Substitutions in a nanobody against an archaeal TrmB-domain protein

A tryptophan, set in a helix among valines and charged side chains, is the most distinctive residue of the site studied here. It belongs to the target, an archaeal protein containing the N-terminal domain of the transcription regulator TrmB. The binder is a 122-residue nanobody.

Target sequence: MEKSVFLKEEGNTPKNRIWSFLIVHSEYDYSMKDIARFSKVGYTTLKEIWKELRLKNIVVQTRTVGKAKMFRLNLKNPVVNKFTDYYWTVVDSVVRRENNVEEQNQHGSPSIGAIPVSARHF

Starting nanobody: AVQLQASGGGFVQPGGSLRLSCAASGFTSGILFMGWFRQAPGKEREFVSYIRRIGGKTYYEDSVKGRFTISRDNSKNTVYLQMNSLRAEDTATYYCAAHVIDLDDFGLKRYWGQGTQVTVSS

Backbone model:
């Protein structure tokens, strides 16, 4: 199978799981505890990784809810944007191939039909 | 628990319109795509339409393009399928589907909702 999922070659590591969560949920902010829980990373491990992500401006604090600081992916960072584009390019190529569809523009034009998608390890 | 709740099916005359909706809940790893498949009696389930949650890129099966429009409301984790110019061959059980990333190997995993019946008959 093609290396259709973003991280198969680079490994299923805590940092890569955090990246995947942040990219997929880039429209919302989350607490560090929720990010750890949803990416299946131990909170102590997340705190160590978070130091780097903050230093490199990969994540930004958006607000505080009670005592919890909320974060999301920093889409103003060009490195983040390039990495995110790569992630979605890989995922979109799997969907296009599995459904036999051509790429659509962002305006939602209809495309050709497809065969039902089968789950594969990517 | 993961749930996809589909609604909006019904009986309509040829040329009529229906709007399906599907609400997702319980997804912790994040939804990459949501959309619709359909299954007519005696036939295999077939792809109808998908929408990517981030960026809103859309995909359509060829026989529905120009007639069906998929859209989303990310704040409600809900997708809609506006079905116009309905034909007898659109008669089927319509199933909502969601693709999430599998955190073990970063492949795609698909979840199905309960079907909603669409019947187009004079």
């Amino acid at each position: 199978m093609e290396k259709s999922v973003f991280l198969k070659e680079e490994g299923n590591t805590p940092k890569n799981r955090i990246w995947s969560f942040l990219i997929v949920h880039s429209e919302y902010d989350y607490s560090m505890k929720d990010i750890a829980r949803f990416s299946k990373v131990g909170y102590t491990t997340l705190k160590e990784i978070w130091k780097e992500l903050r230093l490199k401006n990969i994540v930004v604090q958006t607000r505080t809810v009670g005592k919890a600081k909320m974060f999301r992916l920093n889409l103003k960072n060009p490195v983040v944007n390039k990495f995110t584009d790569y992630y979605w390019t890989v995922v979109d190529s799997v969907v296009r191939r599995e459904n036999n569809v051509e790429e659509q523009n962002q305006h939602g034009s209809p495309s050709i039909g497809a065969i039902p998608v089968s789950a594969r390890h990517f | 628990a993961v749930q996809l709740q589909a609604s909006g099916g019904g009986f309509v005359q040829p040329g009529g319109s229906l709007r399906l909706s599907c609400a997702a809940s319980g997804f912790t790893s994040g939804i990459l795509f949501m959309g619709w498949f359909r299954q007519a009696p005696g036939k295999e389930r077939e792809f109808v339409s998908y929408i990517r949650r981030i960026g809103g890129k859309t995909y359509y099966e060829d026989s529905v393009k120009g007639r069906f429009t998929i859209s989303r409301d990310n704040s409600k984790n809900t997708v809609y399928l506006q079905m116009n110019s309905l034909r007898a061959e659109d008669t089927a059980t319509y199933y909502c589907a969601a693709h999430v990333i599998d955190l073990d190997d970063f492949g795609l995993k698909r979840y199905w909702g309960q079907g909603t019946q669409v019947t187009v008959s004079s």

Every structure and binding outcome below is computed, not measured. Residues are numbered sequentially along each chain, not by an antibody scheme. All substitutions are in the nanobody, and each trial is made on and compared with the parent, the best design so far. The first parent has no reliably predicted binding pose.

1. R52L/H99W changes an arginine in CDR2 and a histidine in CDR3, neither with assignable contacts. Could you tell me whether the pair improves affinity? Prediction: No, computed affinity drops. The variant also lacks a dependable pose, so no contact explains the loss.

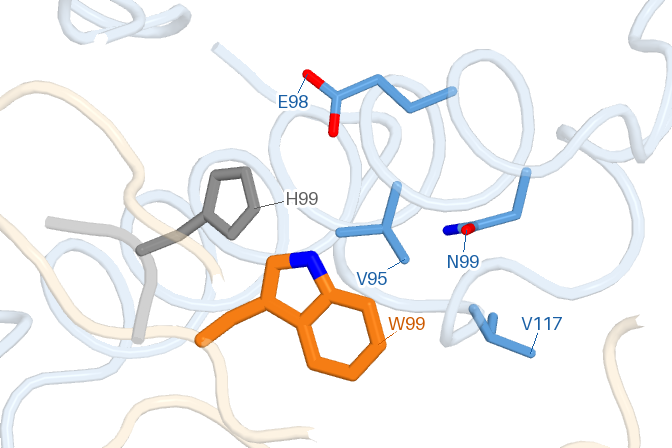
H99W near target Val95, Glu98 and Asn99, with the old side chain gray, the new one orange and target residues blue. In every panel, a dashed line is a polar contact in that particular model; the description keeps to bonds found in a majority of the models.

2. F106L/G107R changes neighbouring CDR3 residues whose contacts are likewise unknown. Were the binder to carry both, how would it fare? Prediction: Likely far better than the parent. A defined pose appears. Leu106 hydrogen-bonds through its backbone to target Ser4 and Val5 and nestles among target Phe6, Asn12, Asn16 and Arg17. Arg107 lies along target Glu2, Lys3 and Ser4 and bonds to the Glu2 backbone, despite the like charge of target Lys8 nearby. Together they appear to fasten CDR3 to the target's N-terminal loop. Both are carried forward.

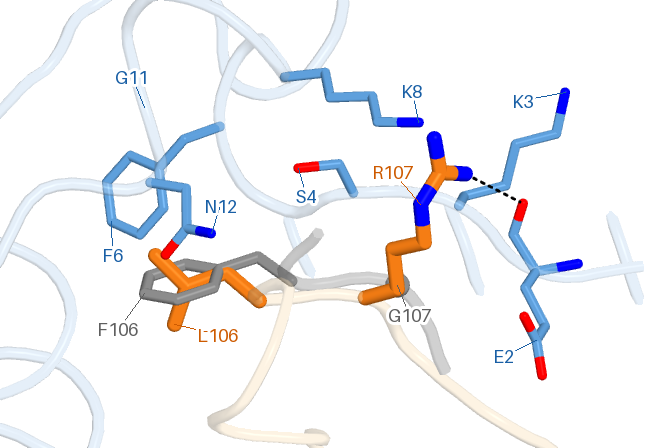
F106L/G107R with target Glu2, Lys3, Ser4, Phe6 and Asn12.

3. R107S shortens the residue lying along target Glu2 to Ser4. Is this favourable or unfavourable for binding? Prediction: Unfavourable. Ser107 still touches target Glu2 but lacks the hydrogen bond, and binder Leu108 leaves target Val91 and Val94. A new bond from binder Ser29 to target His25 does not compensate. Arginine's reach probably helps seat this stretch of CDR3.

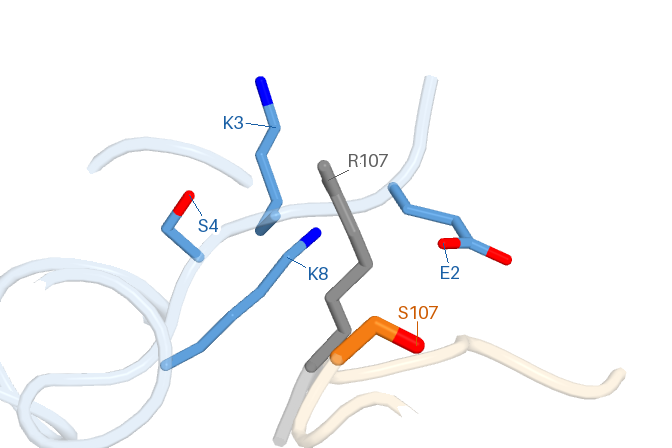
R107S with target Glu2, Lys3, Ser4 and Lys8.

4. Y59N replaces a CDR2 tyrosine that hydrogen-bonds to target Asp92 and rests against target Arg96. Would one anticipate weaker binding than the parent's? Prediction: No, comparable binding is anticipated. Asn59 makes no persistent contact, which suggests that the tyrosine's interactions are dispensable. The parent stays unchanged.

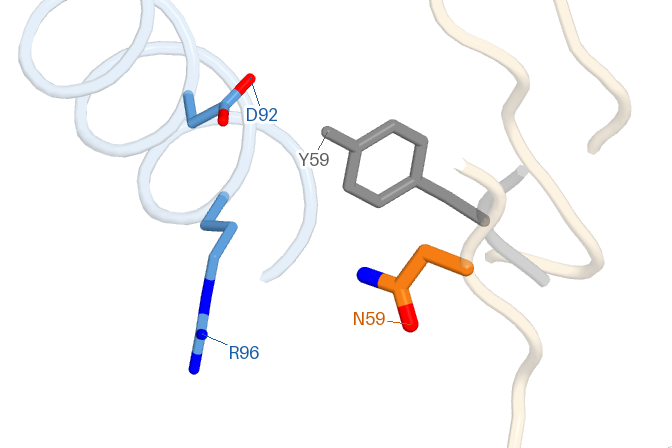
Y59N with target Asp92 and Arg96.

5. Y59D/R110S changes the same tyrosine and a CDR3 arginine that hydrogen-bonds to target Asn99. What's the verdict? Prediction: Strongly unfavourable, with much weaker binding expected. No reliable pose remains. Since asparagine is tolerated at 59, aspartate may be repelled by target Asp92, but losing Arg110 could equally be responsible.

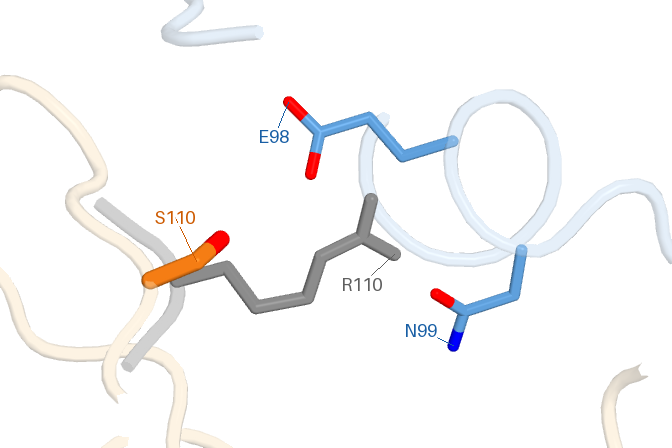
R110S, overlaid on the parent's pose, with target Glu98 and Asn99.

6. Y50F removes the hydroxyl from a CDR2 ring that leans on target Val95. Could you say whether affinity improves? Prediction: No, modelled affinity is steady. Phe50 keeps the contact, so the ring seems sufficient, although binder Leu106 loses its backbone bond to target Ser4. The parent retains Tyr50.

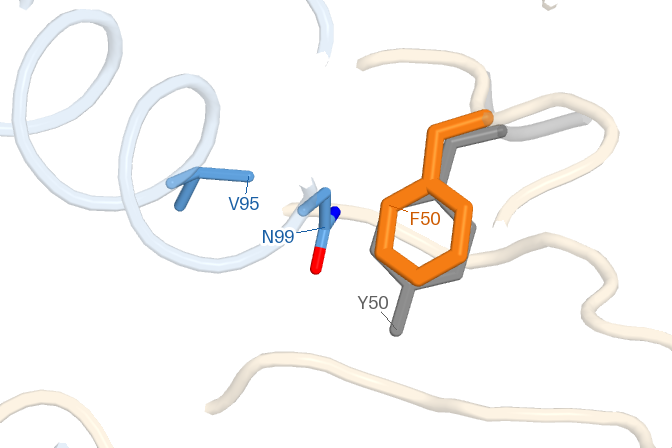
Y50F with target Val95 and Asn99.

7. L32F/F33R alters CDR1, where Leu32 touches target Val24, Trp88 and Val91, and Phe33 covers target Trp88, Val91, Asp92 and Val95. How would a binder carrying both fare? Prediction: Likely far worse than the parent. It can no longer be placed with confidence. A charge on this largely hydrophobic patch, crowding by the larger residue at 32, or both may be the cause.

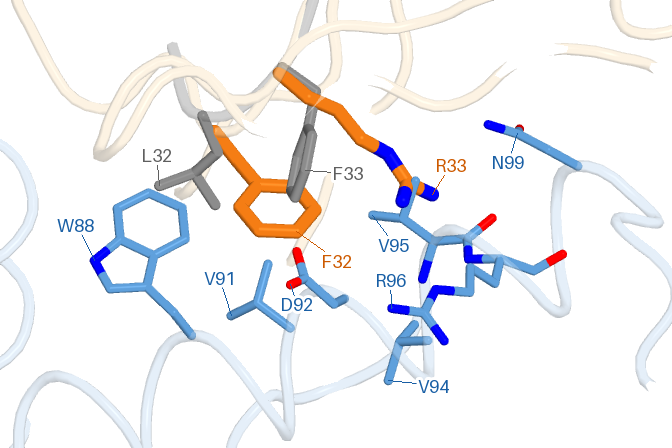
L32F/F33R, overlaid on the parent's pose, with target Trp88, Val91, Asp92 and Val95.

8. L106F restores the original phenylalanine where leucine sits among target Phe6, Asn12, Asn16 and Arg17. Is that favourable or unfavourable? Prediction: Unfavourable for binding. Phe106 keeps the backbone pairing with target Val5 and reaches target Leu7, but gives up target Phe6, Asn16 and the Ser4 bond. Binder Arg107 also loses its bond to target Glu2. Leucine's shape apparently fits better here. Because this variant differs from the start only by G107R, it also shows that Arg107 suffices for a predicted pose.

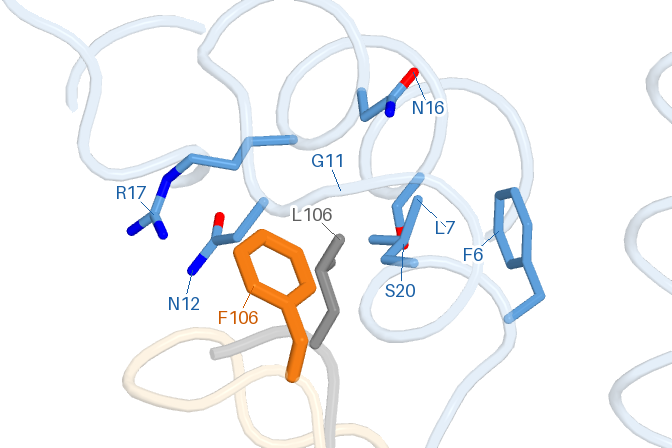
L106F with target Phe6, Leu7, Asn12, Asn16 and Arg17.

9. K57R exchanges a CDR2 lysine that forms a salt bridge with target Asp92, close to the positive target Arg96. Would one anticipate weaker binding? Prediction: No, similar binding is expected. Arg57 preserves the bridge and adds a hydrogen bond to target Gln104 without evident benefit. Either positive side chain seems to serve, and the parent keeps Lys57.

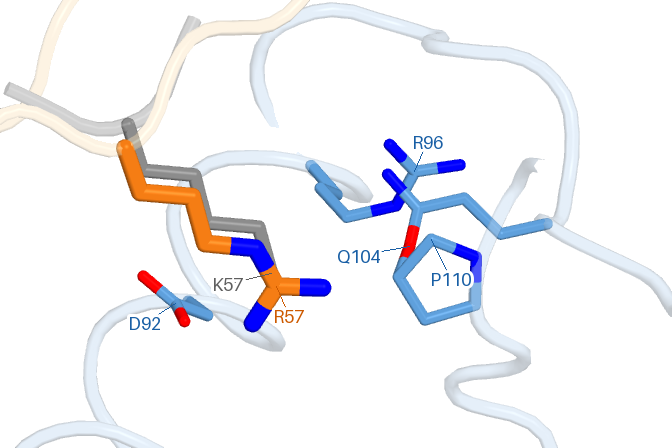
K57R with target Asp92, Arg96 and Gln104.

10. R52M/R107W/R110Q replaces three arginines. Arg52 lies against target Trp88 and forms a salt bridge with target Asp92, Arg107 follows the target's N-terminal loop, and Arg110 bonds to target Asn99. What's the verdict? Prediction: Unfavourable, with far weaker computed binding. The pose becomes uncertain. Removing so much positive charge near acidic target residues plausibly hurts, though no single substitution can be blamed.

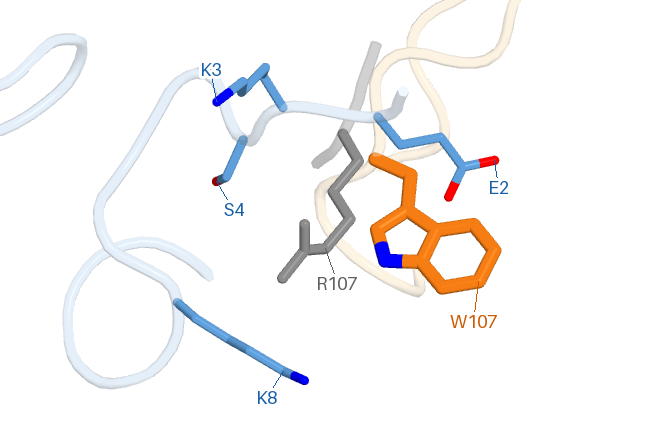
R107W, overlaid on the parent's pose, with target Glu2, Lys3, Ser4 and Lys8.

11. L32W/R53I changes the leucine beside target Val24, Trp88 and Val91, and a CDR2 arginine that bonds to the target's Val24 backbone and pairs with its Glu27. Could you tell me whether affinity improves? Prediction: No, predicted affinity drops sharply. No trustworthy pose emerges. Tryptophan may be too bulky at 32, and isoleucine cannot reproduce the arginine's polar contacts; the two effects are not separated.

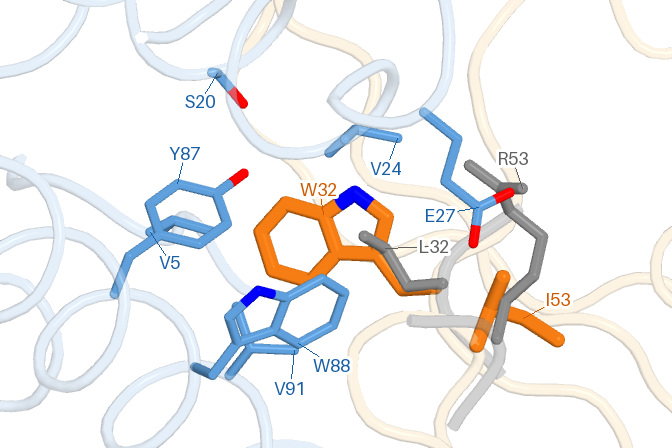
L32W/R53I, overlaid on the parent's pose, with target Val24, Glu27, Trp88 and Val91.

12. K109M removes the charge from a CDR3 residue that touches target Glu2. Were the binder to carry it, how would it fare? Prediction: Likely far worse than the parent. This substitution alone leaves the pose unresolved. Attraction to the target's glutamate or an effect on CDR3's shape may matter, but the modest contact does not explain so large a loss.

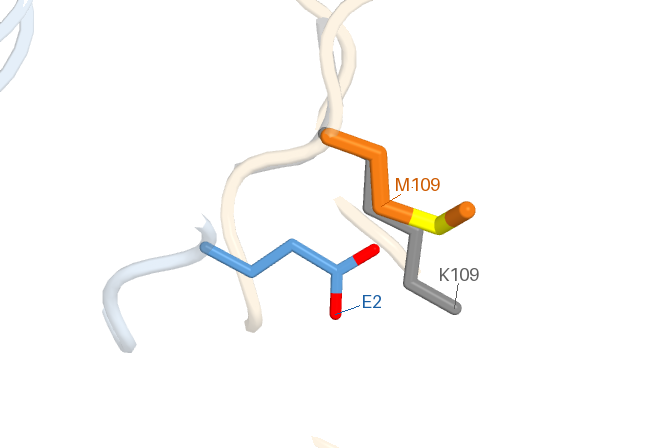
K109M, overlaid on the parent's pose, with target Glu2.

13. R52N/H99Q replaces the arginine at target Trp88 and Asp92, and a histidine that meets target Val95 and hydrogen-bonds to target Glu98. Is the pair favourable or unfavourable? Prediction: Highly unfavourable. The model finds no convincing pose. Asparagine cannot keep the salt bridge, a plausible cause, but the change at 99 may also contribute.

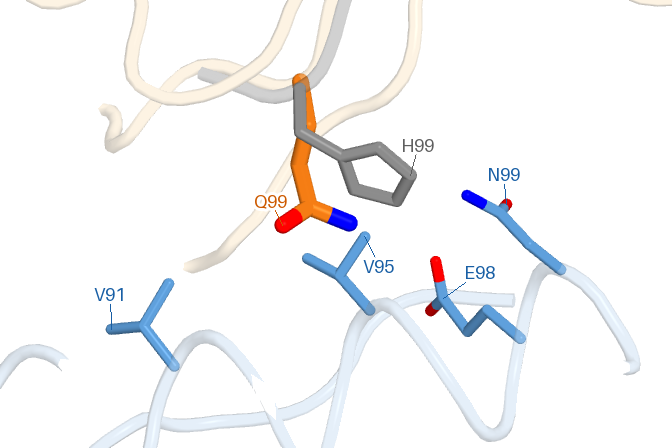
H99Q, overlaid on the parent's pose, with target Val91, Val95, Glu98 and Asn99.

14. F33K puts lysine in place of the ring covering target Trp88, Val91, Asp92 and Val95. Would one anticipate weaker binding? Prediction: Yes, much weaker binding is anticipated. The variant has no dependable pose. Even with target Asp92 nearby, this position seems to need hydrophobic cover more than positive charge, consistent with trial 7.

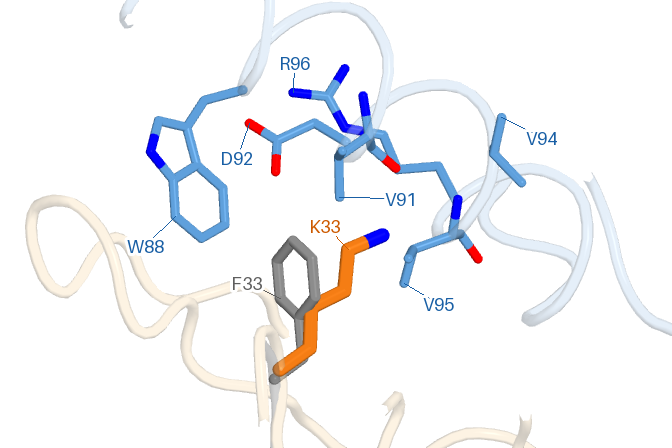
F33K, overlaid on the parent's pose, with target Trp88, Val91, Asp92 and Val95.

15. L32V/D104L/D105T changes the leucine at target Val24, Trp88 and Val91, plus two CDR3 aspartates. Asp104 forms a salt bridge with target Lys40 and a backbone bond to target Asn12, while Asp105 only grazes target Ser4 and Asn12. What's the verdict? Prediction: Favourable, as modelled binding improves. Val32 still meets target Val24 and Trp88, Leu104 keeps the backbone bond and rests on target Lys40 without the bridge, and Thr105 stays peripheral. Binder Leu108 gains target Val5 and binder Arg110 bonds to the target's Glu98 backbone, while binder Phe33 and Lys109 lose target Trp88 and Glu2, respectively. CDR3 may be settling more comfortably, but the credit cannot be divided. All three are carried forward.

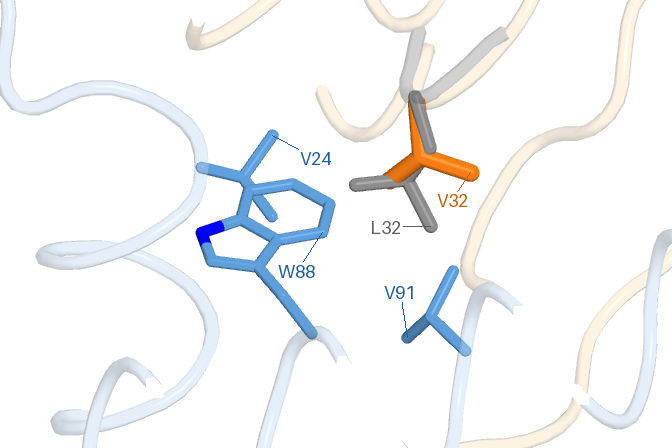
L32V with target Val24, Trp88 and Val91.

16. L103F enlarges a CDR3 residue that sits against target Ser20 and Phe21. Could you say whether affinity improves? Prediction: Yes, computed affinity improves. Phe103 keeps those neighbours and extends to target Val24 and Ser39. The ring probably fills this surface more completely, outweighing a lost hydrogen bond between binder Asn74 and target Glu27. The substitution is carried forward.

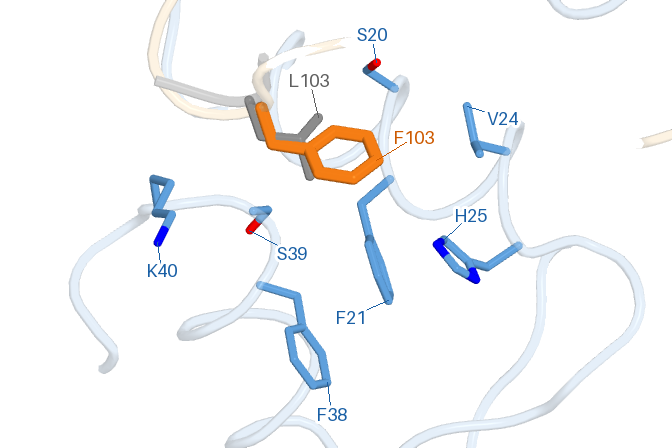
L103F with target Ser20, Phe21, Val24 and Ser39.

17. T105H/R110S changes a threonine that brushes target Asn12 and the arginine bonded to the target's Asn99 and Glu98 backbone. How would a binder carrying both fare? Prediction: Likely far worse than the parent. His105 remains marginal, Ser110 bonds to target Glu98 but not Asn99, and the pose shifts. Binder Phe47 and Val32 lose target Asn99 and Val91, respectively, and binder Phe103 trades target Ser39 for His25. Losing arginine's reach is a plausible cause, fitting trials 5 and 10, although position 110 is never changed alone.

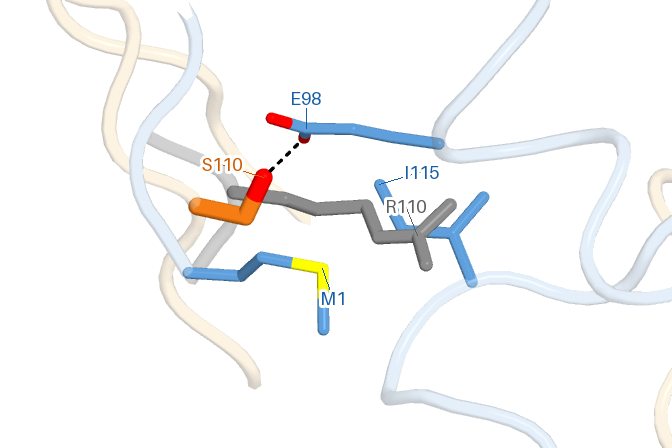
R110S with target Met1, Glu98 and Ile115, the parent overlaid on the variant's pose.

The best design overall comes from trial 16 and carries L32V/L103F/D104L/D105T/F106L/G107R. It has a confidently modelled interface and is predicted to bind far better than the start.

Final nanobody: AVQLQASGGGFVQPGGSLRLSCAASGFTSGIVFMGWFRQAPGKEREFVSYIRRIGGKTYYEDSVKGRFTISRDNSKNTVYLQMNSLRAEDTATYYCAAHVIDFLTLRLKRYWGQGTQVTVSS

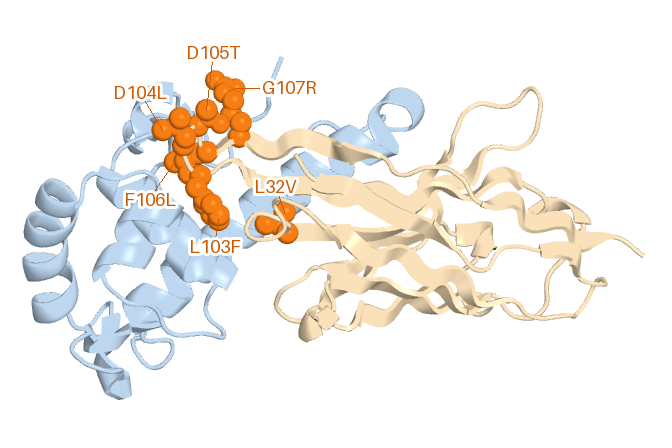
The final complex, with the target pale blue, the binder pale orange and side chains that differ from the start as orange spheres.

The predictions favour a binder whose CDR3 runs along the target's N-terminal loop, with binder Leu106 and Leu108 pairing backbone to backbone with target Val5 and Lys3. On the binder, they prefer leucine to phenylalanine at 106, arginine to serine at 107, lysine to methionine at 109, and an aromatic ring at 103. Uncharged residues at 104 and 105 do well in combination with valine at 32.

Along the target helix from Trp88 to Asn99, the predictions favour hydrophobic cover bordered by positive charge: a compact aliphatic residue at binder position 32, phenylalanine at 33, and probably arginines at 52 and 110, facing target Asp92 and Glu98. Binder positions 50, 57 and 59 tolerate phenylalanine, arginine and asparagine, respectively. The changes to avoid are a positive charge at 33 and methionine at 109 and, on the weaker evidence of combined substitutions, bulky rings at 32, aspartate at 59, and the loss of binder Arg52, Arg53, His99 or Arg110.